The target is a PqqD family protein from Roseobacteraceae, possibly a single domain of it, and the binder is a nanobody of 122 residues.

Target sequence: MARLLRQNEWLDVRQLEGQIFLIDEEGGRIHHLNETASALWRLLDTPATRKEVVAEFRFLFPEEDPVRLKSAIKGLLRDLVETGILKKSERQPPD

Starting nanobody: QVQLVESGGGSAQPGGSLRLSCAVSGSSFRNYAMGWFRQAPGKQRELVARITSPSGSTNYADSVKGRFTISRDNGWNTVYLQSNSLKPEDSAVYYCNVLAFDPERRSLDEYWGQGTQVTVSS

Predicted structure:
């Protein structure tokens, strides 16, 4: 079953002169999103599976090599999930 | 250095029209999507319209369908937003946006213009 990717709703979003800052008050962290991360964050205003995100990018960049595009998007999404900027479908919370 | 310069904003009466332009310079991107977003005071920025390269496929927010038309020139240096049947709720700062894939850097790059004000009197 494909899992949904979504913006982490626990982060407070601030935009300053076109730059996105995500504030994790509970964790005491601020994420300053680079241009790539900002673009992916914005595209996930509506939750989507990884496959759906790749399909959206293939629509947006139809002349790009599809193997390279898929590999790049999968890696970028993985990195954003690992940093806590995005999250996967809801799981039972840790104890 | 990529630059996006919007023009064509201003004041209009309800039912009027404005044509927004965004000139893109400083780039030779082969694959990119262009679009318009808008943001009214106290509201979230929202997508208005997008046009893809090279297919020219378009996508519109429901609130502007049938009233706004996005288009581009043949050289892909300029994107336009023809905004017809304007309403007071269309008042906002309109931002040009380019989303590009850079295969050499394995990155997605996003560019914004400085914004142009559209004001529709009530």
């Amino acid at each position: 079953m494909a899992r949904l990717l979504r913006q982490n709703e626990w982060l407070d979003v601030r935009q300053l002169e076109g730059q996105i800052f995500l504030i994790d008050e509970e964790g005491g962290r601020i994420h300053h999103l680079n241009e790539t991360a900002s673009a992916l964050w914005r595209l996930l205003d509506t939750p989507a599976t990884r496959k759906e995100v790749v399909a959206e990018f293939r629509f947006l960049f139809p002349e790009e090599d599809p193997v390279r595009l898929k590999s790049a998007i999968k890696g970028l999404l993985r990195d954003l999930v690992e940093t806590g900027i995005l999250k996967k479908s809801e799981r039972q919370p840790p104890d | 250095q990529v630059q996006l310069v919007e023009s064509g904003g201003g004041s209009a009466q309800p039912g009027g029209s404005l044509r927004l332009s965004c000139a893109v310079s400083g780039s030779s991107f082969r694959n990119y999507a262009m679009g318009w977003f808008r943001q009214a005071p106290g509201k979230q920025r929202e997508l208005v319209a997008r046009i893809t390269s090279p297919s020219g496929s378009t996508n519109y927010a429901d609130s502007v369908k049938g009233r706004f038309t996005i288009s581009r020139d043949n050289g892909w240096n300029t994107v336009y937003l023809q905004s017809n049947s304007l309403k007071p709720e269309d008042s906002a700062v309109y931002y040009c946006n380019v989303l590009a894939f850079d295969p050499e850097r394995r990155s997605l790059d996003e560019y914004w213009g400085q914004g142009t004000q559209v004001t529709v009197s009530s």

The target's site consists of helical stretches, including T36, A39, L40, R42, F57, L60 and R68 to L76, and a loop from F61 to E64. Numbering runs sequentially along each chain, without antibody conventions. All structures and effects here come from computation, not from experiment. Each candidate is made from the reference, the best nanobody so far, and compared with it.

Problem: What happens on changing N to F at position 31 in CDR1 and S to R at position 107 in CDR3?

Solution: The candidate is predicted to bind worse. N31 packs against the target's E63 and E64 and hydrogen-bonds to E64, while S107 only grazes the target's T36. No reliable pose emerges, but phenylalanine's side chain cannot supply that bond, which may contribute.

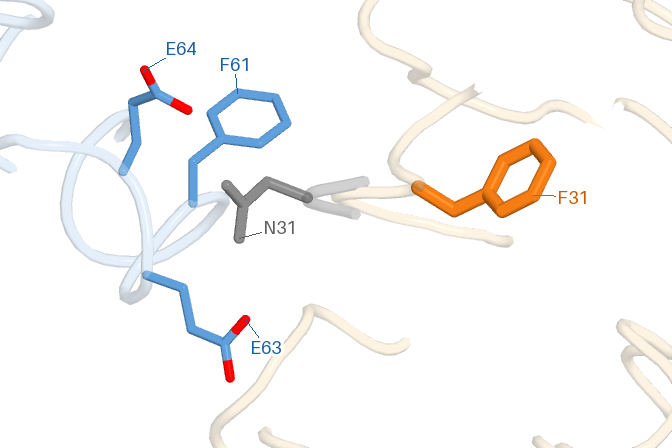
N to F at position 31, overlaid on the reference pose near F61, E63 and E64, with the old side chain gray, the new one orange and target residues blue. These views use one predicted model apiece and draw its polar contacts as dashes; only those that persist from model to model count as bonds in the text.

Problem: What about N to I at position 31, with E to S at position 110 in CDR3?

Solution: Predicted affinity is lower. E110 packs on the target's A39 and forms a salt bridge with its R42. The new pose is uncertain, but neither replacement can reproduce the original polar interaction.

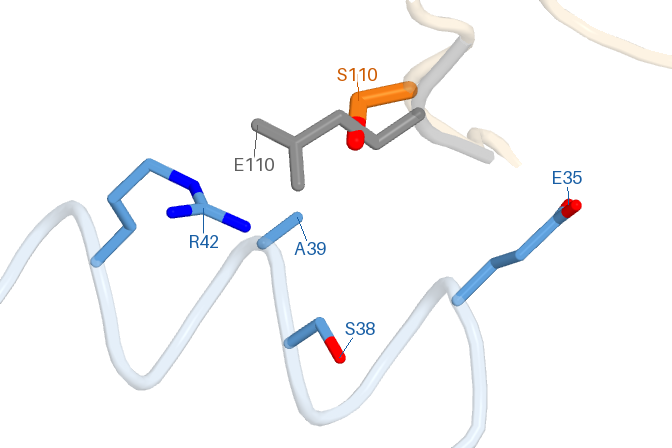
E to S at position 110, overlaid on the reference pose near target E35, S38, A39 and R42.

Problem: How do N to R at position 31 and E to Y at position 110 fare?

Solution: The pair is computed to be unfavorable, with no dependable pose. Arginine could in principle suit the target's acidic loop, but tyrosine removes the charge facing its R42. Their effects cannot be separated.

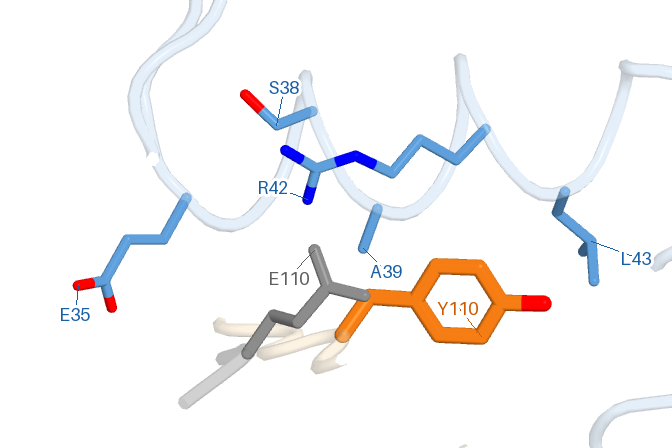
E to Y at position 110, with target E35, S38, A39, R42 and L43.

Problem: What follows from P to L at position 54 in CDR2 and L to V at position 99 in CDR3?

Solution: These changes are predicted to impair binding. P54 rests on the target's E63, and L99 on its F61. Without a trustworthy pose, one can only infer that CDR2 loses rigidity or that valine reaches less far.

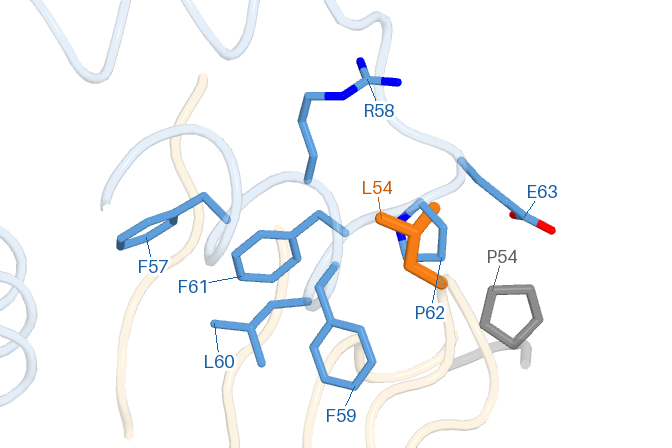
P to L at position 54, overlaid on the reference pose near target residues F57 to E63.

Problem: Does R to K at position 50 in CDR2 matter?

Solution: It is predicted to be tolerated, with about the same result, so the reference stays. R50 only brushes the target's L60 and lysine keeps the charge, so perhaps little is at stake, though the new pose is unresolved.

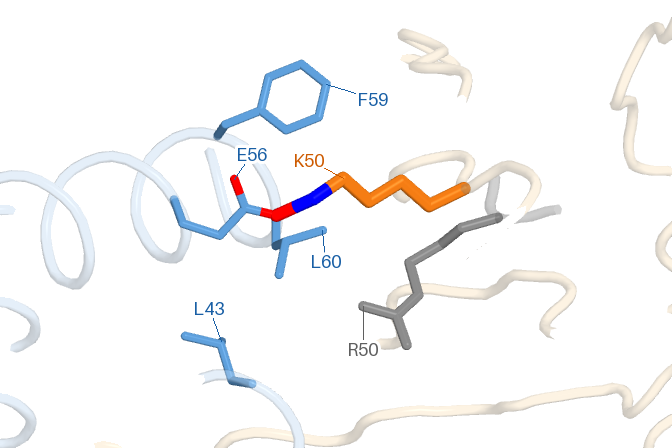
R to K at position 50, with target L43, E56, F59 and L60.

Problem: What does N to T at position 31 do alone?

Solution: The change is predicted to be damaging. Threonine is polar but branched and shorter, and may miss the hydrogen bond to the target's E64. The model offers no firm pose to check this.

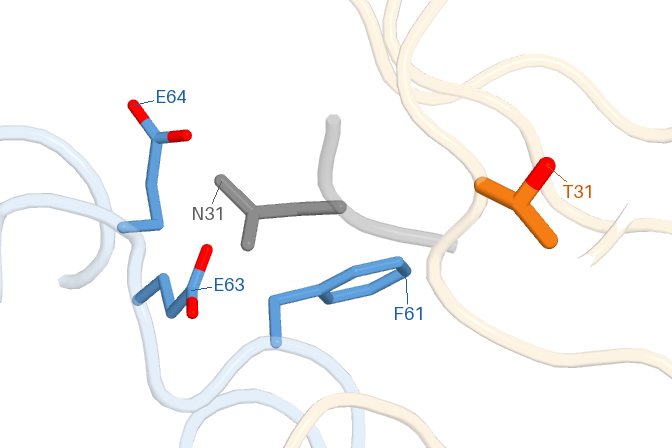
N to T at position 31, overlaid on the reference pose near target F61, E63 and E64.

Problem: What comes of T to G at position 52 in CDR2 and P to A at position 103 in CDR3?

Solution: This candidate is predicted to bind better, and becomes the reference. T52 packs on the target's F59 and L60, whereas glycine only skims L60. Position 103 shifts from the target's E64 and R68 to its R68 and L69. The nanobody's R50 now packs on target L60 and its F101 on target F57, while its L108 leaves target F61. Smaller, more flexible residues may let the loops resettle, though neither change can be credited alone.

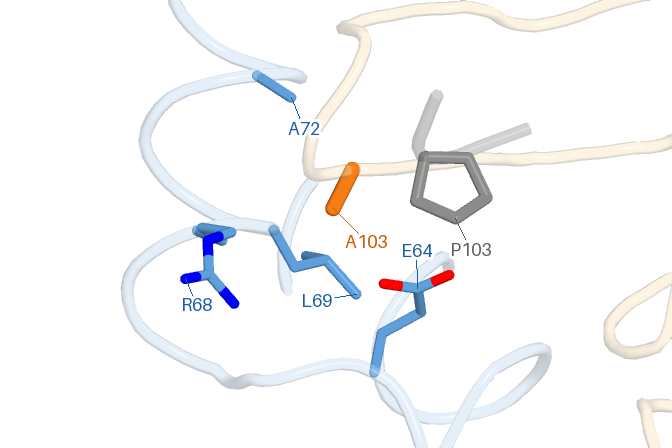
P to A at position 103, with target E64, R68, L69 and A72.

Problem: What about G to I at position 52 and L to D at position 108 in CDR3?

Solution: Predicted affinity is far lower. L108 lies against the target's T36, A39, L40 and F57, and its backbone hydrogen-bonds to T36. No clear pose results, but aspartate would plausibly bury a charge there, and isoleucine may crowd the target's L60.

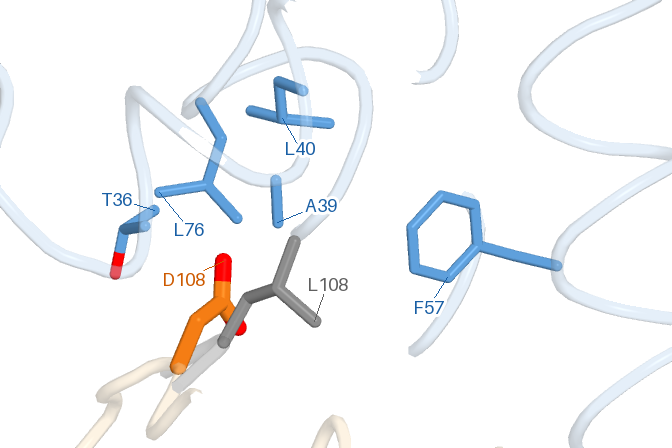
L to D at position 108, overlaid on the reference pose near target T36, A39, L40, F57 and L76.

Problem: How do L to G at position 99 and F to Y at position 101, both in CDR3, fare?

Solution: They are predicted to be severely damaging. L99 makes only light contact in this reference, but F101 nestles among the target's F57, F61, E64, L69, A72 and I73. A hydroxyl may fit this largely nonpolar pocket poorly, or glycine may loosen the loop. The pose is too uncertain to decide.

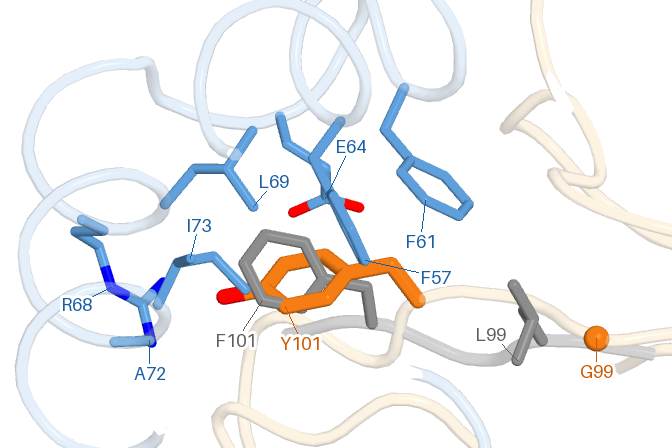
F to Y at position 101 and L to G at position 99, with target F57, F61, E64, R68, L69, A72 and I73.

Problem: What is the effect of L to I at position 108?

Solution: It is predicted to be strongly advantageous, and is carried forward. Isoleucine keeps the same packing partners and backbone bonds, so local contacts do not explain the gain. Elsewhere, the nanobody's R50 gains a salt bridge to target E56, and its N59 packs on target F59. Branching nearer the backbone may subtly reseat the nanobody.

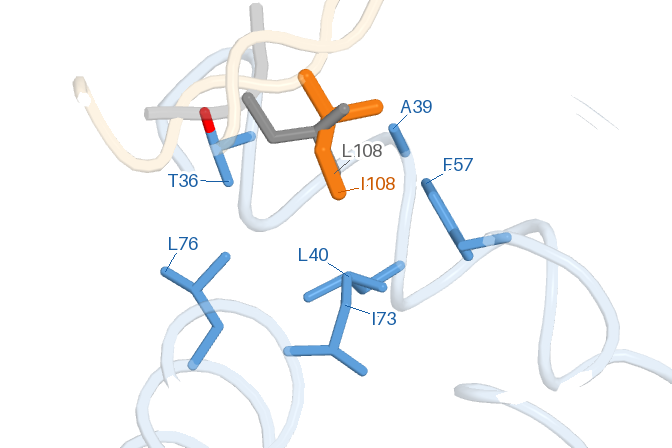
L to I at position 108, with target T36, A39, L40, F57, I73 and L76.

Problem: What happens with N to I at position 31 and R to L at position 106 in CDR3?

Solution: The candidate is predicted to bind much worse, and its placement is unclear. N31 now sits at the fringe of the interface, while R106 hydrogen-bonds to the target's S71 and packs on its A72 and L76. Leucine cannot make that bond, a plausible part of the cost.

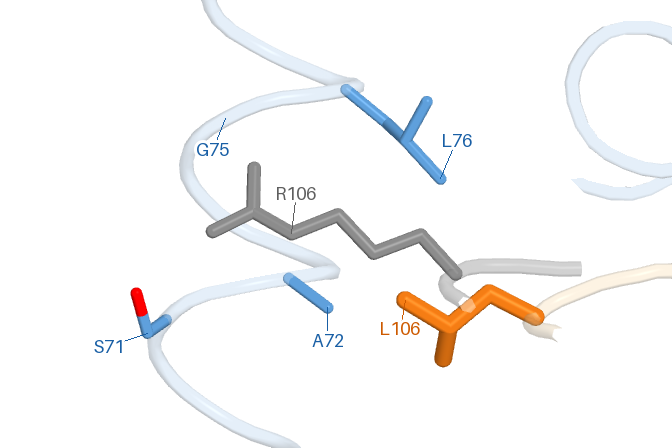
R to L at position 106, with target S71, A72, G75 and L76.

Problem: What about P to V at position 54 and S to Y at position 107?

Solution: Together they are computed to be highly unfavorable. Valine removes the proline ring lying on the target's E63, and tyrosine adds bulk beside its T36. Either could disturb a loop, but no convincing pose shows which.

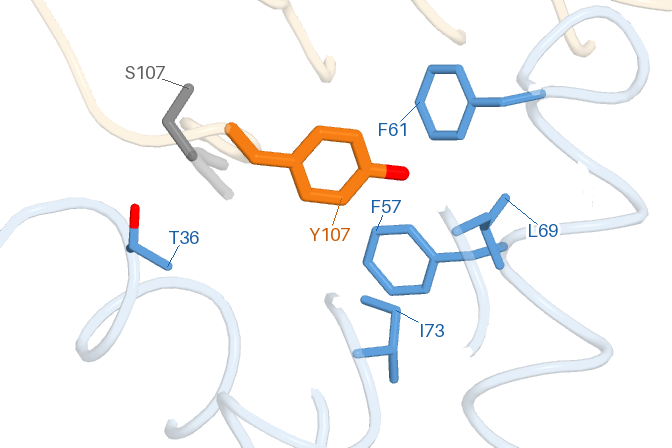
S to Y at position 107, overlaid on the reference pose near target T36, F57, F61, L69 and I73.

Problem: What follows from S to A at position 107 and D to N at position 109, both in CDR3?

Solution: The pair is predicted to improve binding, giving a new reference. Alanine, like serine, hardly contacts the target's T36. D109 places a negative charge near the target's E35, whereas asparagine hydrogen-bonds to it. Trading repulsion for a bond is a likely explanation, although neither change is tested alone.

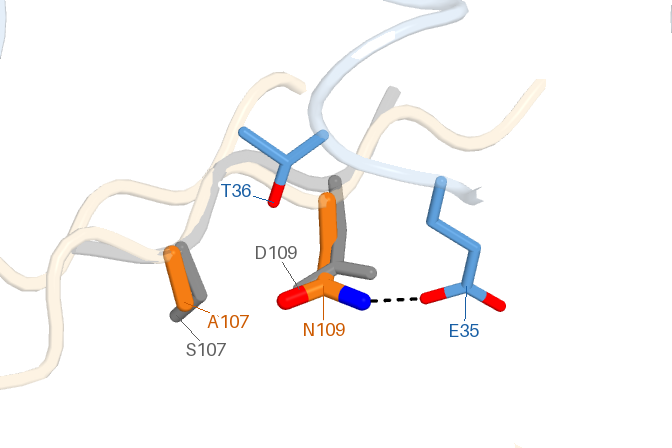
D to N at position 109 and S to A at position 107, with target E35 and T36.

Problem: How do R to L at position 106 and I to L at position 108 fare?

Solution: Predicted affinity is much lower. L106 keeps the target's A72 but loses its S71 and L76. L108 retains isoleucine's contacts, yet undoes an earlier predicted gain, so both changes may contribute. The nanobody's A103 also leaves target L69, while its E110 gains target A39.

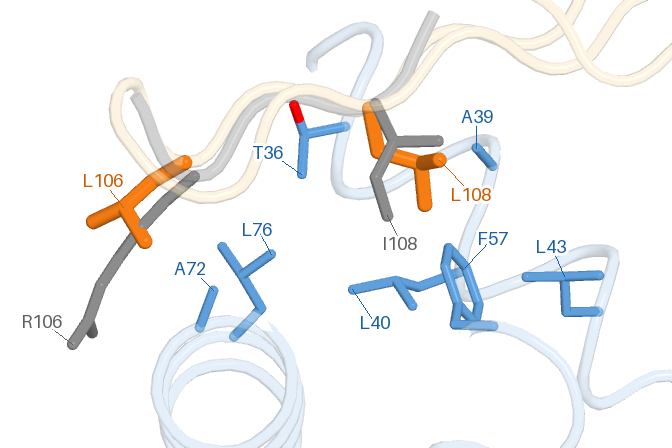
I to L at position 108 and R to L at position 106, with target T36, A39, L40, L43, F57, A72 and L76.

Problem: What comes of R to D at position 106 and I to S at position 108?

Solution: They are predicted to impair binding severely, and yield no credible pose. Both side chains become short and polar, probably giving up packing on the target's A72 and L76 and around its L40 and F57.

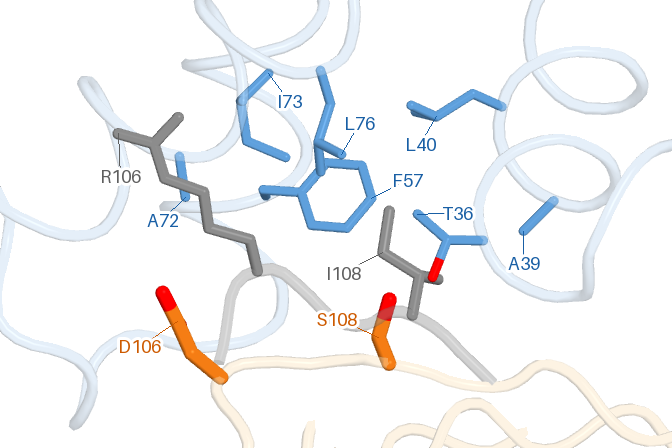
I to S at position 108 and R to D at position 106, overlaid on the reference pose near target T36, A39, L40, F57, A72, I73 and L76.

Problem: What does I to K at position 108 do?

Solution: This change is predicted to be very damaging. Although the pose is undetermined, lysine presumably brings an unpaired charge to the nonpolar patch around the target's A39, L40 and F57.

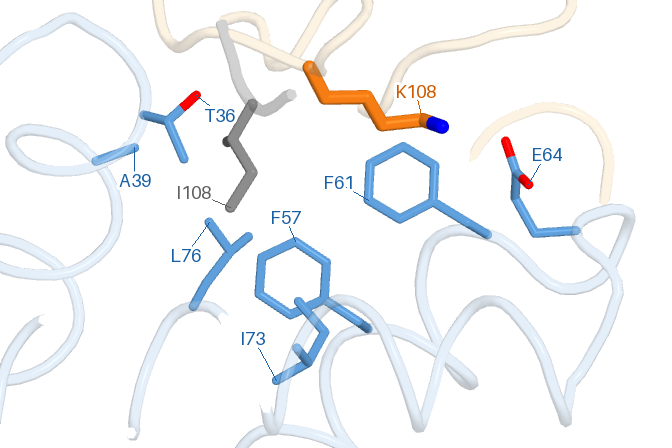
I to K at position 108, overlaid on the reference pose near target T36, A39, F57, F61, E64, I73 and L76.

Problem: What about S to N at position 53 in CDR2 and R to I at position 106?

Solution: The candidate is predicted to bind far worse. S53 hydrogen-bonds to the target's E63 and L60 backbone, whereas asparagine merely grazes L60 and P62. I106 still packs on target A72 and L76 but loses the bond to S71. The nanobody's A33, R50 and N59 lose interactions with target F61, E56 and F59 respectively, though its E110 gains A39. The broken polar anchors probably outweigh the packing that remains.

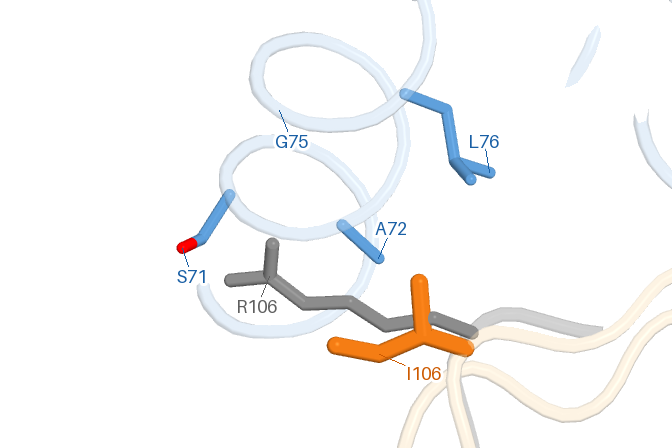
R to I at position 106, with target S71, A72, G75 and L76.

The best design overall carries T to G at position 52, P to A at position 103, S to A at position 107, L to I at position 108 and D to N at position 109. Its modelled interface is confident, and it is predicted to bind far better than the start.

Final nanobody: QVQLVESGGGSAQPGGSLRLSCAVSGSSFRNYAMGWFRQAPGKQRELVARIGSPSGSTNYADSVKGRFTISRDNGWNTVYLQSNSLKPEDSAVYYCNVLAFDAERRAINEYWGQGTQVTVSS

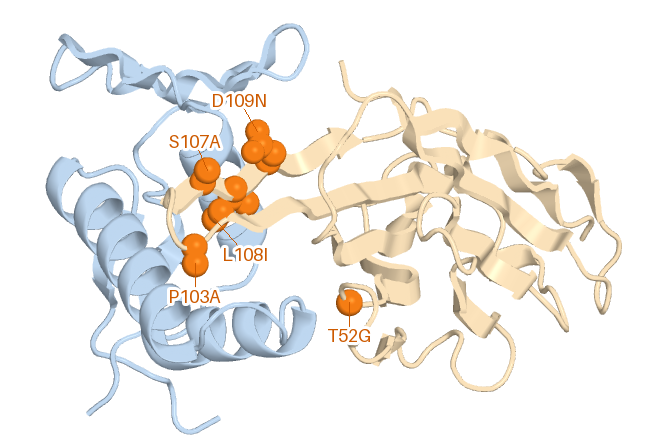
The final complex, with the target pale blue, the nanobody pale orange and side chains differing from the start as orange spheres.

For this target, the predictions favor a nonpolar core from CDR3. The nanobody's F101 sits among target F57, F61, L69 and I73, supported by L99. Its I108 covers target A39, L40 and F57 while bonding to T36 through the backbone. The preference for isoleucine over leucine or lysine there is shown by single changes.

Around this core, the predictions favor polar partners: the nanobody's S53 for target L60 and E63, R50 for E56, R106 for S71, neutral N109 for E35 and acidic E110 for R42. Small residues suit positions 52, 103 and 107, and N31 and P54 appear worth keeping, though most of this evidence comes from paired changes. The models argue against charge at position 108, an acid facing target E35, and replacing the hydrogen-bonding R106 with a purely nonpolar side chain.